Tuning a nanobody against an OsmC family peroxiredoxin

The target was an OsmC family peroxiredoxin from Myxococcota, or possibly one domain of it. Its binding site combined a helix face, running from small and hydrophobic residues to polar ones, with the exposed edge of a neighbouring beta strand.

Target sequence: MRPMELLLTSLAGCAAMDVVHILRKQREPLEDLRIEAEGDRKDATPAPFTRVHLRFVATGAVNPGKLERAVRLAVEKYCSVGSSLDPAIEVTHEAIREP

Starting nanobody sequence: QVQLQESGGGLVQAGGSLRLSCAASGNIHGILLMGWYRQAPGKEREFVAGIYSGGRTEYADSVKGRFTISRDNAKNTVYLQMNSLKPEDTAVYYCAVYILRRGRTIEIKQYWGQGTQVTVSS

The predicted pose of the binder on its target:
């Protein structure tokens, strides 16, 4: 796995753990969670990320509003990996519930 | 692929203690969280206690101070020490695990054991 892919994986994994934690405290019946991460890199050397997008896909009878809030909190406030990144990197997210 | 085997349930008088065990086996690389849930007849399954891979623990408010979760990493086994048991603790206790899988995406999947009965008589 390439180093920049490991960074995306670390960010996604960190945020996913926070989502699981938040939803469990709210008694939401989360079953599975999948995170797809994409990153855009500066056209330069070095080529750091300029933008990262995280797509969270959850299964279970989870309330969609609570899922969206859990993802927002995890990505924007609680994830230690995310907070360790250059704040100039645009990190975006979306939350999807699948049947 | 993942098997969870609970043990240690039984009948106990109020005020007594029990220790539950849950051993995980199979394709268990990537365990993030192991924990216990319980379900009383006619009620929804509820969270009891959990322990993260880094050692942090969490408890439902109804069991704080009475139950202790711990882990033996070498055996992939989690324990729930239940003290000062009350009739309200009567339920089937289920072990659950969240496992991180890495591939093209990050996936967290949940697995359940078959459950062990705990009955607390007054």

Residues are numbered sequentially along each chain, without an antibody numbering scheme. All structures and binding effects here were computed rather than measured, and may be mistaken.

In the starting model, the nanobody's CDR3 loop lay along the target strand, pairing backbone to backbone with Leu33 and Ile35. CDR1 touched Met17 on the target helix, while CDR2 met His21 and Arg24 farther along it. Each mutant was made from the template, meaning the best design so far, and ranked against it.

1. The first edit changed tyrosine 52 to phenylalanine in CDR2, where the tyrosine hydrogen-bonded to the target's His21 and Arg24. The mutant ranked far lower than the template and could not be placed reliably on the target. Phenylalanine keeps the ring and lacks only the hydroxyl, which suggested that this polar group helped position CDR2 against the helix.

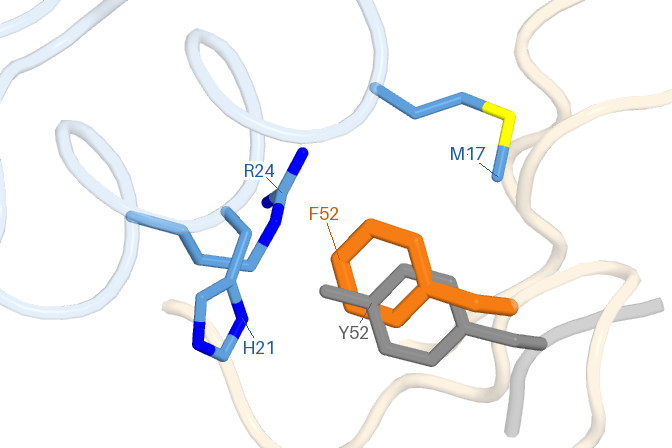
Tyrosine 52 to phenylalanine, with the old side chain in gray, the new one in orange, and target Met17, His21 and Arg24 in blue. Only one of the repeated predictions is pictured each time, with dashes for its possible hydrogen bonds; the text follows the consensus of the predictions, so the two can differ.

2. Changing tyrosine 52 to lysine put a flexible, positively charged side chain in place of the same partner of target His21 and Arg24. This mutant ranked lower, with no dependable pose. Lysine can donate hydrogen bonds, but it probably made a poor substitute beside an arginine of like charge.

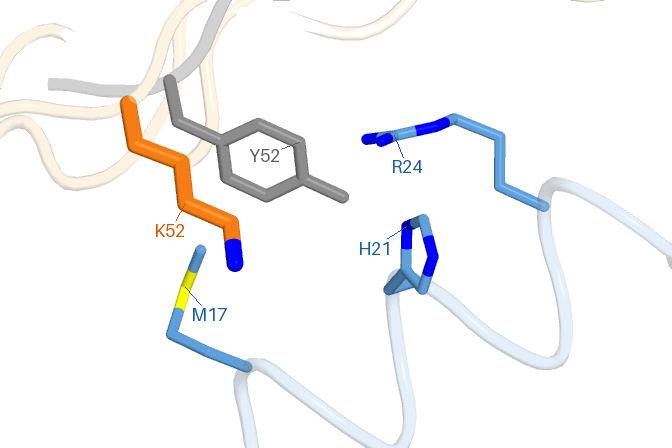
Tyrosine 52 to lysine, beside target Met17, His21 and Arg24.

3. Next came tyrosine 52 to isoleucine, exchanging the residue bonded to target His21 and Arg24 for a branched hydrocarbon. The result ranked lower, and its position on the target was uncertain. A likely reason was that isoleucine's side chain offered these polar residues no hydrogen bonds.

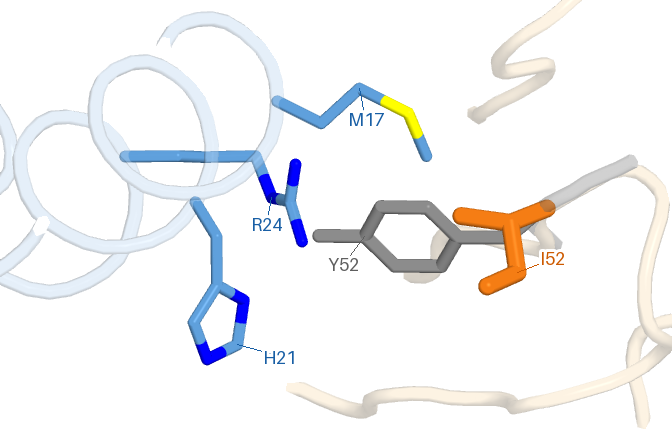
Tyrosine 52 to isoleucine, laid onto the earlier design's pose, with target Met17, His21 and Arg24.

4. In CDR3, isoleucine 108 to methionine altered a residue that rested against target Ala16 and Val20 while its backbone paired with target Leu33. The mutant ranked below the template. No trustworthy pose emerged, but the longer, more flexible methionine may have fitted poorly where helix and strand met.

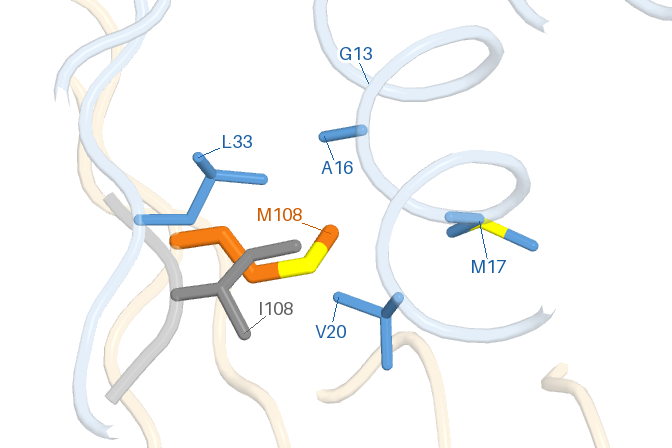
Isoleucine 108 to methionine, among target Gly13, Ala16, Met17, Val20 and Leu33.

5. Back in CDR2, tyrosine 52 to leucine set a differently branched side chain at the position that bonded to target His21 and Arg24. It ranked lower and lacked a convincing placement. Together with the earlier substitutions, this suggested that hydrophobic bulk could not stand in for a hydroxyl held out on a rigid ring.

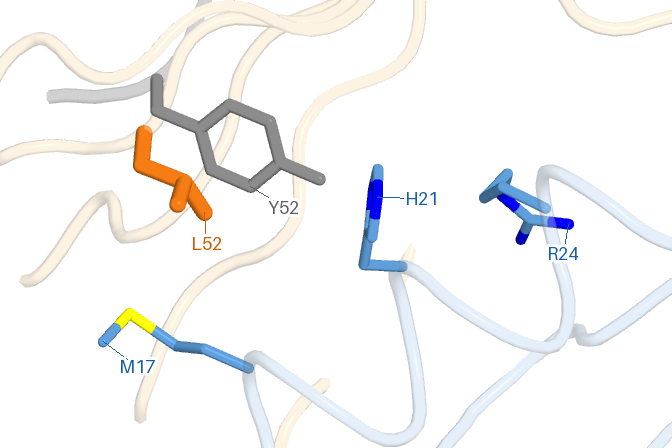
Tyrosine 52 to leucine, near target Met17, His21 and Arg24.

6. Glutamate 107 to glycine removed a CDR3 side chain that lay against target Arg34. The design ranked far lower, and its binding geometry was unresolved. Beyond losing that contact, glycine may have loosened the backbone between nanobody residues 106 and 108, which paired with the target strand.

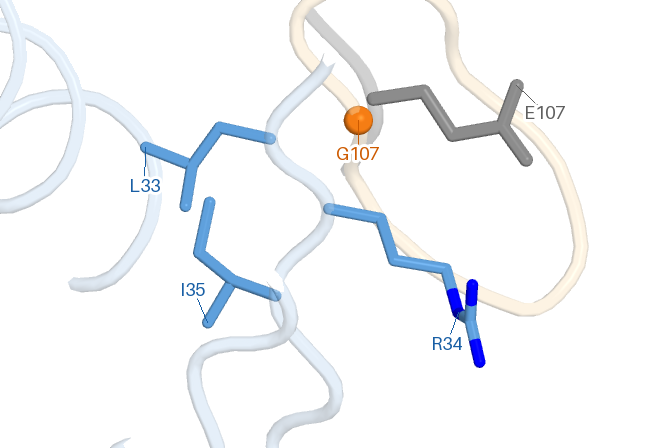
Glutamate 107 to glycine, opposite target Leu33, Arg34 and Ile35.

7. Isoleucine 108 to tryptophan brought a large aromatic side chain to the CDR3 position that touched target Ala16 and Val20 and paired with target Leu33. This one ranked far below the template, without a reliable pose. Since it fared worse than methionine, limited room beside the helix was a plausible explanation.

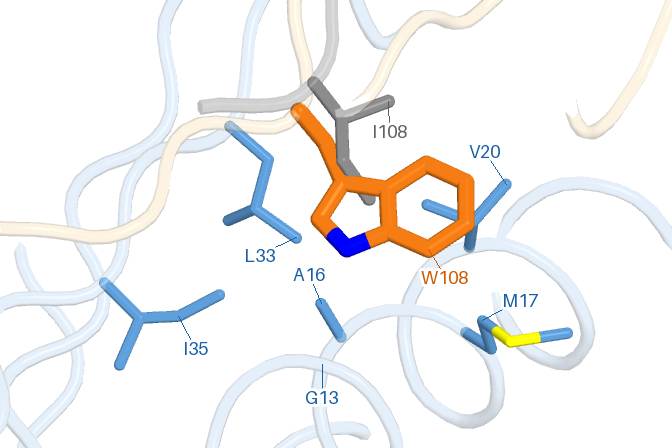
Isoleucine 108 to tryptophan, with target Gly13, Ala16, Met17, Val20, Leu33 and Ile35.

8. The edit of isoleucine 106 to tryptophan changed a CDR3 residue that nestled against target Thr9, Ala12 and Ile35, bonding backbone to backbone with the last. The mutant ranked far lower and had no well-defined placement. The bulky ring probably could not fit without pushing the paired strands apart.

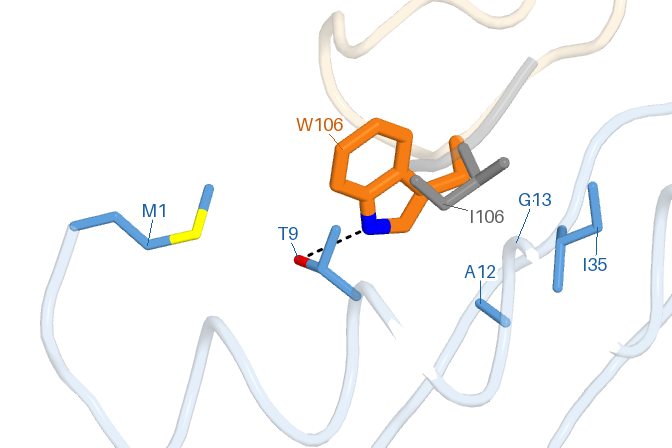
Isoleucine 106 to tryptophan, with target Met1, Thr9, Ala12, Gly13 and Ile35.

9. In CDR1, leucine 32 to valine shortened a side chain that leaned on target Met17. The ranking was essentially unchanged, and the template kept its leucine. Valine still reached Met17, so this hydrophobic contact seemed tolerant of a modest change in size and shape.

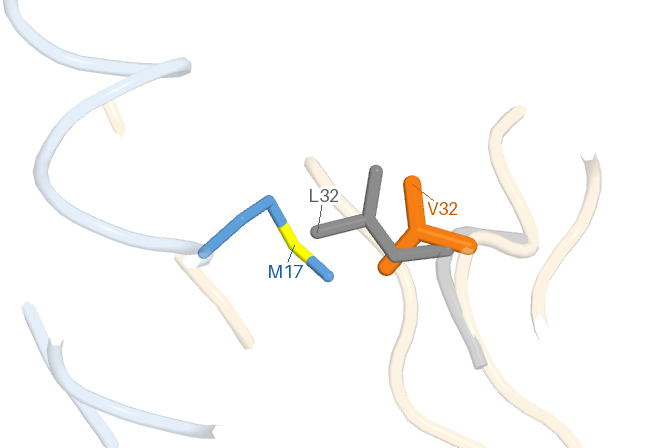
Leucine 32 to valine, next to target Met17.

10. Arginine 102 to serine replaced a long, charged CDR3 residue that touched target Thr9. The mutant ranked about level with the template and was not carried forward. Serine only grazed Thr9, suggesting that neither the arginine's reach nor its charge contributed much.

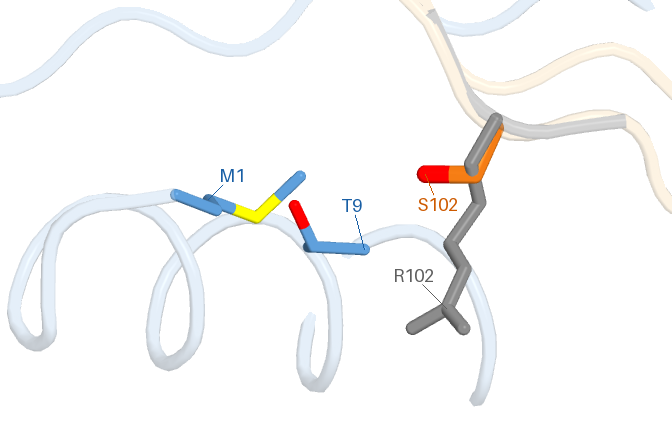
Arginine 102 to serine, near target Met1 and Thr9.

11. Isoleucine 108 to valine trimmed a carbon from the CDR3 residue that contacted target Ala16 and Val20 and paired with target Leu33. The mutant ranked far higher and became the template. Valine kept the Val20 contact and the backbone bond but no longer pressed on Ala16. Elsewhere, nanobody Leu32 reached target Val20, nanobody Arg56 hydrogen-bonded to target His21, and nanobody Tyr98 settled against target Leu30, while nanobody Thr105 left target Arg34. The smaller side chain, still branched in the way beta strands favor, probably let the nanobody seat more comfortably. That reading also fitted methionine and tryptophan.

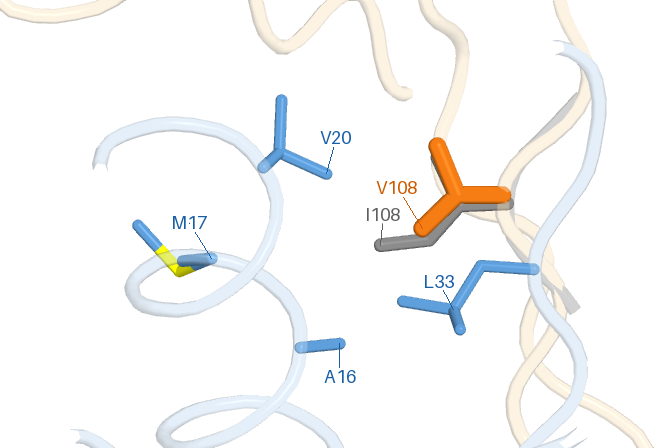
Isoleucine 108 to valine, with target Ala16, Met17, Val20 and Leu33.

12. On the Val108 template, tyrosine 52 to phenylalanine removed the hydroxyl from a residue now hydrogen-bonded to target His21 alone. It ranked lower. The phenylalanine lay against His21 and Arg24, nanobody Arg56 packed against His21, and nanobody Phe47 and the Tyr59 backbone reached target Arg27. However, nanobody Leu32 and Tyr98 lost contact with target Val20. The new contacts apparently did not repay the missing hydrogen bond and hydrophobic packing.

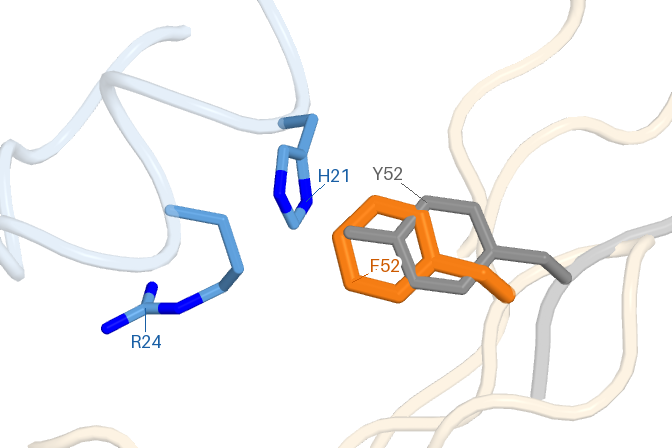
Tyrosine 52 to phenylalanine, beside target His21 and Arg24.

13. Glutamine 110 to tyrosine changed a CDR3 residue that rested on target Glu31 and made a backbone hydrogen bond with target Asp32. The mutant ranked far lower, and no credible complex was predicted. A rigid ring may have disturbed this end of the strand pairing, though the cause remained uncertain.

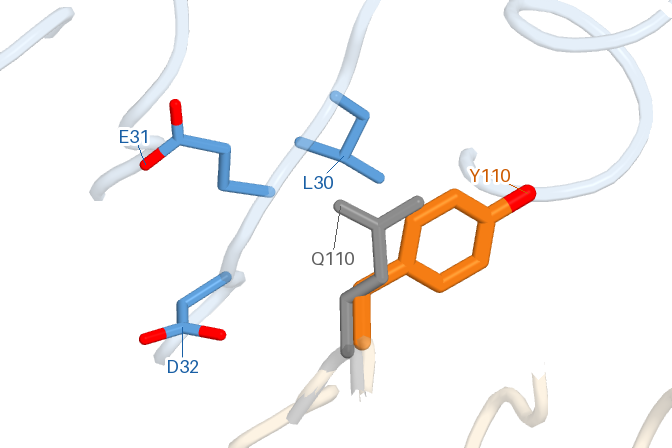
Glutamine 110 to tyrosine, laid onto the earlier design's pose, with target Leu30, Glu31 and Asp32.

14. In CDR2, glutamate 58 to glutamine neutralized the side chain that formed a salt bridge with target Arg24. This design also ranked far below the template, with its pose in doubt. Glutamine has nearly the same shape and can still hydrogen-bond, so the negative charge was probably what mattered.

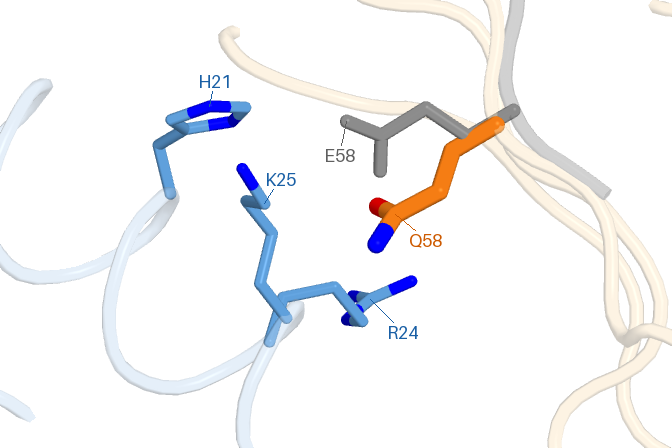
Glutamate 58 to glutamine, near target His21, Arg24 and Lys25.

15. Leucine 100 to isoleucine moved the branch point of a CDR3 side chain that only brushed target Gly13 and Met17. The mutant ranked higher, giving a new template with both Ile100 and Val108. Isoleucine lightly touched the same residues plus target Ala16, and nanobody Glu107 lost its contact with target Arg34. These contacts did not explain the gain, although isoleucine's preference for extended backbones may have steadied the loop.

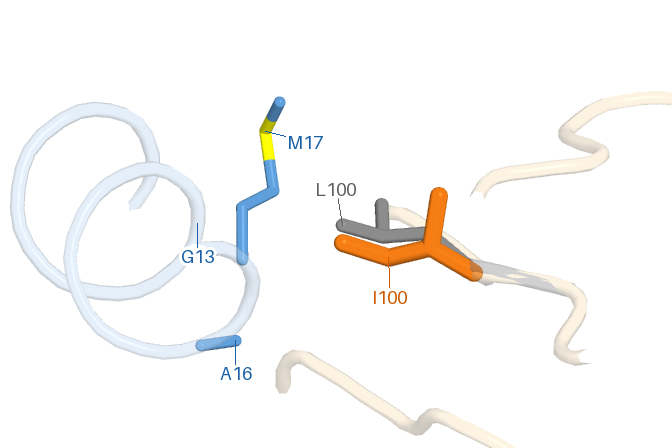
Leucine 100 to isoleucine, facing target Gly13, Ala16 and Met17.

16. Arginine 104 to lysine exchanged one positive residue for another at a CDR3 position that scarcely reached target Met1. The two designs ranked about equally, so the template stayed. Lysine's contact with Met1 was similarly faint, consistent with a peripheral position.

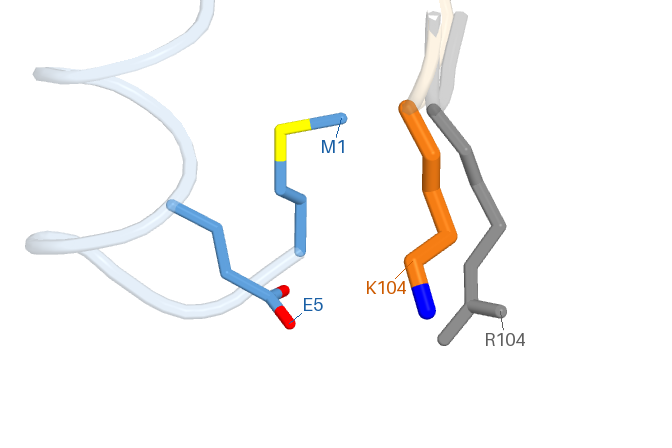
Arginine 104 to lysine, near target Met1 and Glu5.

17. In the nanobody's CDR1, leucine 33 to aspartate put a negative charge where the leucine had lain against target Arg24. The mutant ranked far lower. Aspartate hardly reached target Val20 or Arg24, nanobody Leu32 lost target Met17 and Val20, and nanobody Glu58 lost its hydrogen bond to target His21. Nanobody Glu58, Ile100 and Val108 gained contacts with target Lys25, Met17 and Leu33, respectively. The short, charged side chain probably disrupted a hydrophobic patch without earning a salt bridge in return.

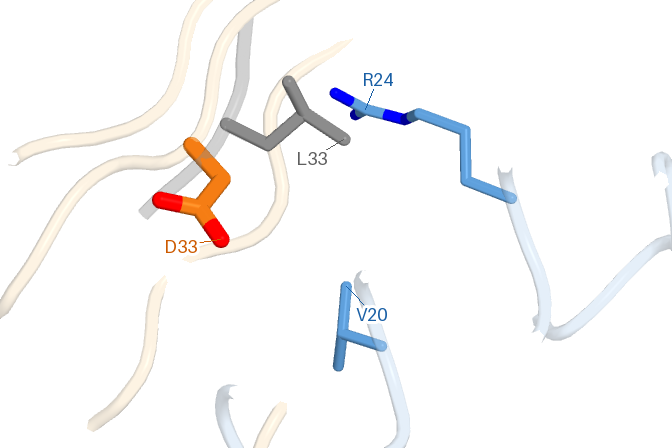
Nanobody leucine 33 to aspartate, with target Val20 and Arg24.

18. Tyrosine 52 to phenylalanine was made on the template carrying Ile100 and Val108, where the tyrosine both touched and hydrogen-bonded to target His21. Once more it ranked lower. The ring stayed against His21 and no other contacts changed, making this the clearest sign that the hydroxyl's hydrogen bond mattered.

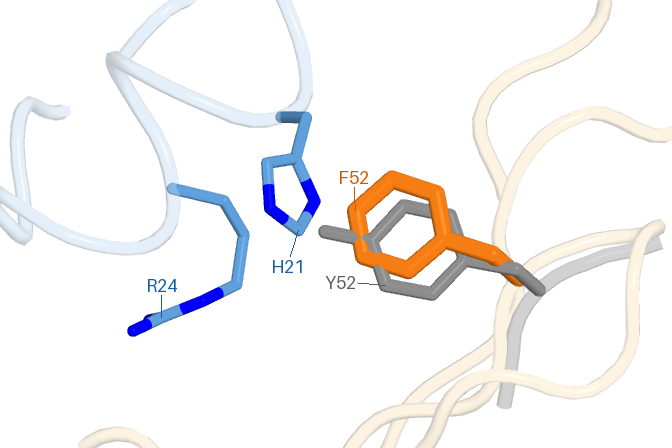
Tyrosine 52 to phenylalanine, shown with target His21 and Arg24.

19. Threonine 105 to valine swapped a hydroxyl for a methyl group on a CDR3 residue lying against target Glu36. The ranking held about steady, and the edit was not kept. Valine contacted target Arg34 as well as Glu36, and the backbone of nanobody Gly103 bonded to target Thr9, while nanobody Glu58 lost its bond to target His21. The gains and the loss may have offset each other.

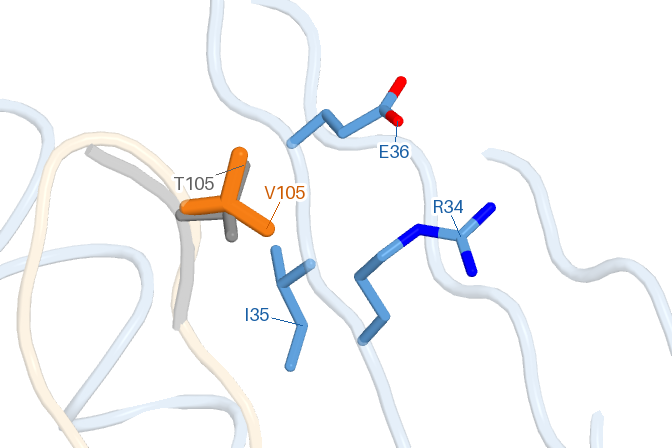
Threonine 105 to valine, opposite target Arg34, Ile35 and Glu36.

The best design overall was mutant 15, which carried isoleucine 108 to valine and leucine 100 to isoleucine. It ranked far higher than the starting nanobody, and its interface was predicted with moderate confidence.

Final nanobody sequence: QVQLQESGGGLVQAGGSLRLSCAASGNIHGILLMGWYRQAPGKEREFVAGIYSGGRTEYADSVKGRFTISRDNAKNTVYLQMNSLKPEDTAVYYCAVYIIRRGRTIEVKQYWGQGTQVTVSS

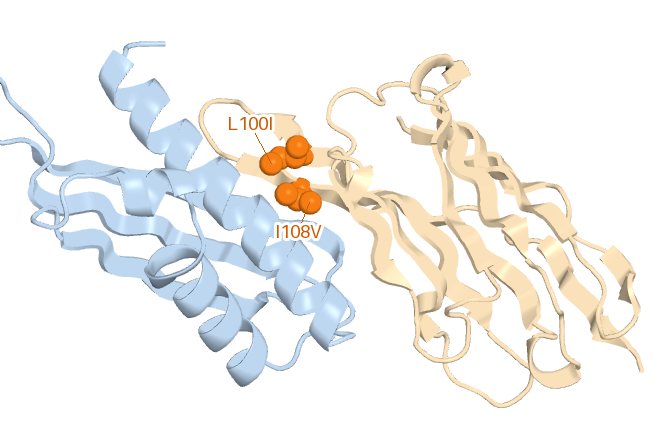
The final complex, with the target in pale blue, the nanobody in pale orange, and side chains that differ from the start as orange spheres.

Along the target strand, the predictions favored an extended CDR3 with compact, branched hydrophobic side chains facing the helix. Nanobody Ile106 and Val108 paired with target Ile35 and Leu33, and valine was the best residue tried at 108. Nearby, isoleucine was preferred to leucine at 100. Nanobody Gln110 held the end of the pairing at target Glu31 and Asp32. The model also placed nanobody Tyr98 against target Val20 and Leu30, and nanobody Lys109 in a salt bridge with target Asp32, though neither was edited.

Along the helix, the predictions favored hydrophobic residues at nanobody positions 32 and 33, followed by specific polar partners: Tyr52 with its hydroxyl for target His21, and negatively charged Glu58 for target Arg24. Nanobody positions 32, 102, 104 and 105 tolerated the substitutions tried. For predicted binding, the changes to avoid were larger side chains at 106, 108 or 110, glycine at 107, aspartate at 33, loss of the charge at 58, and every tested replacement of Tyr52.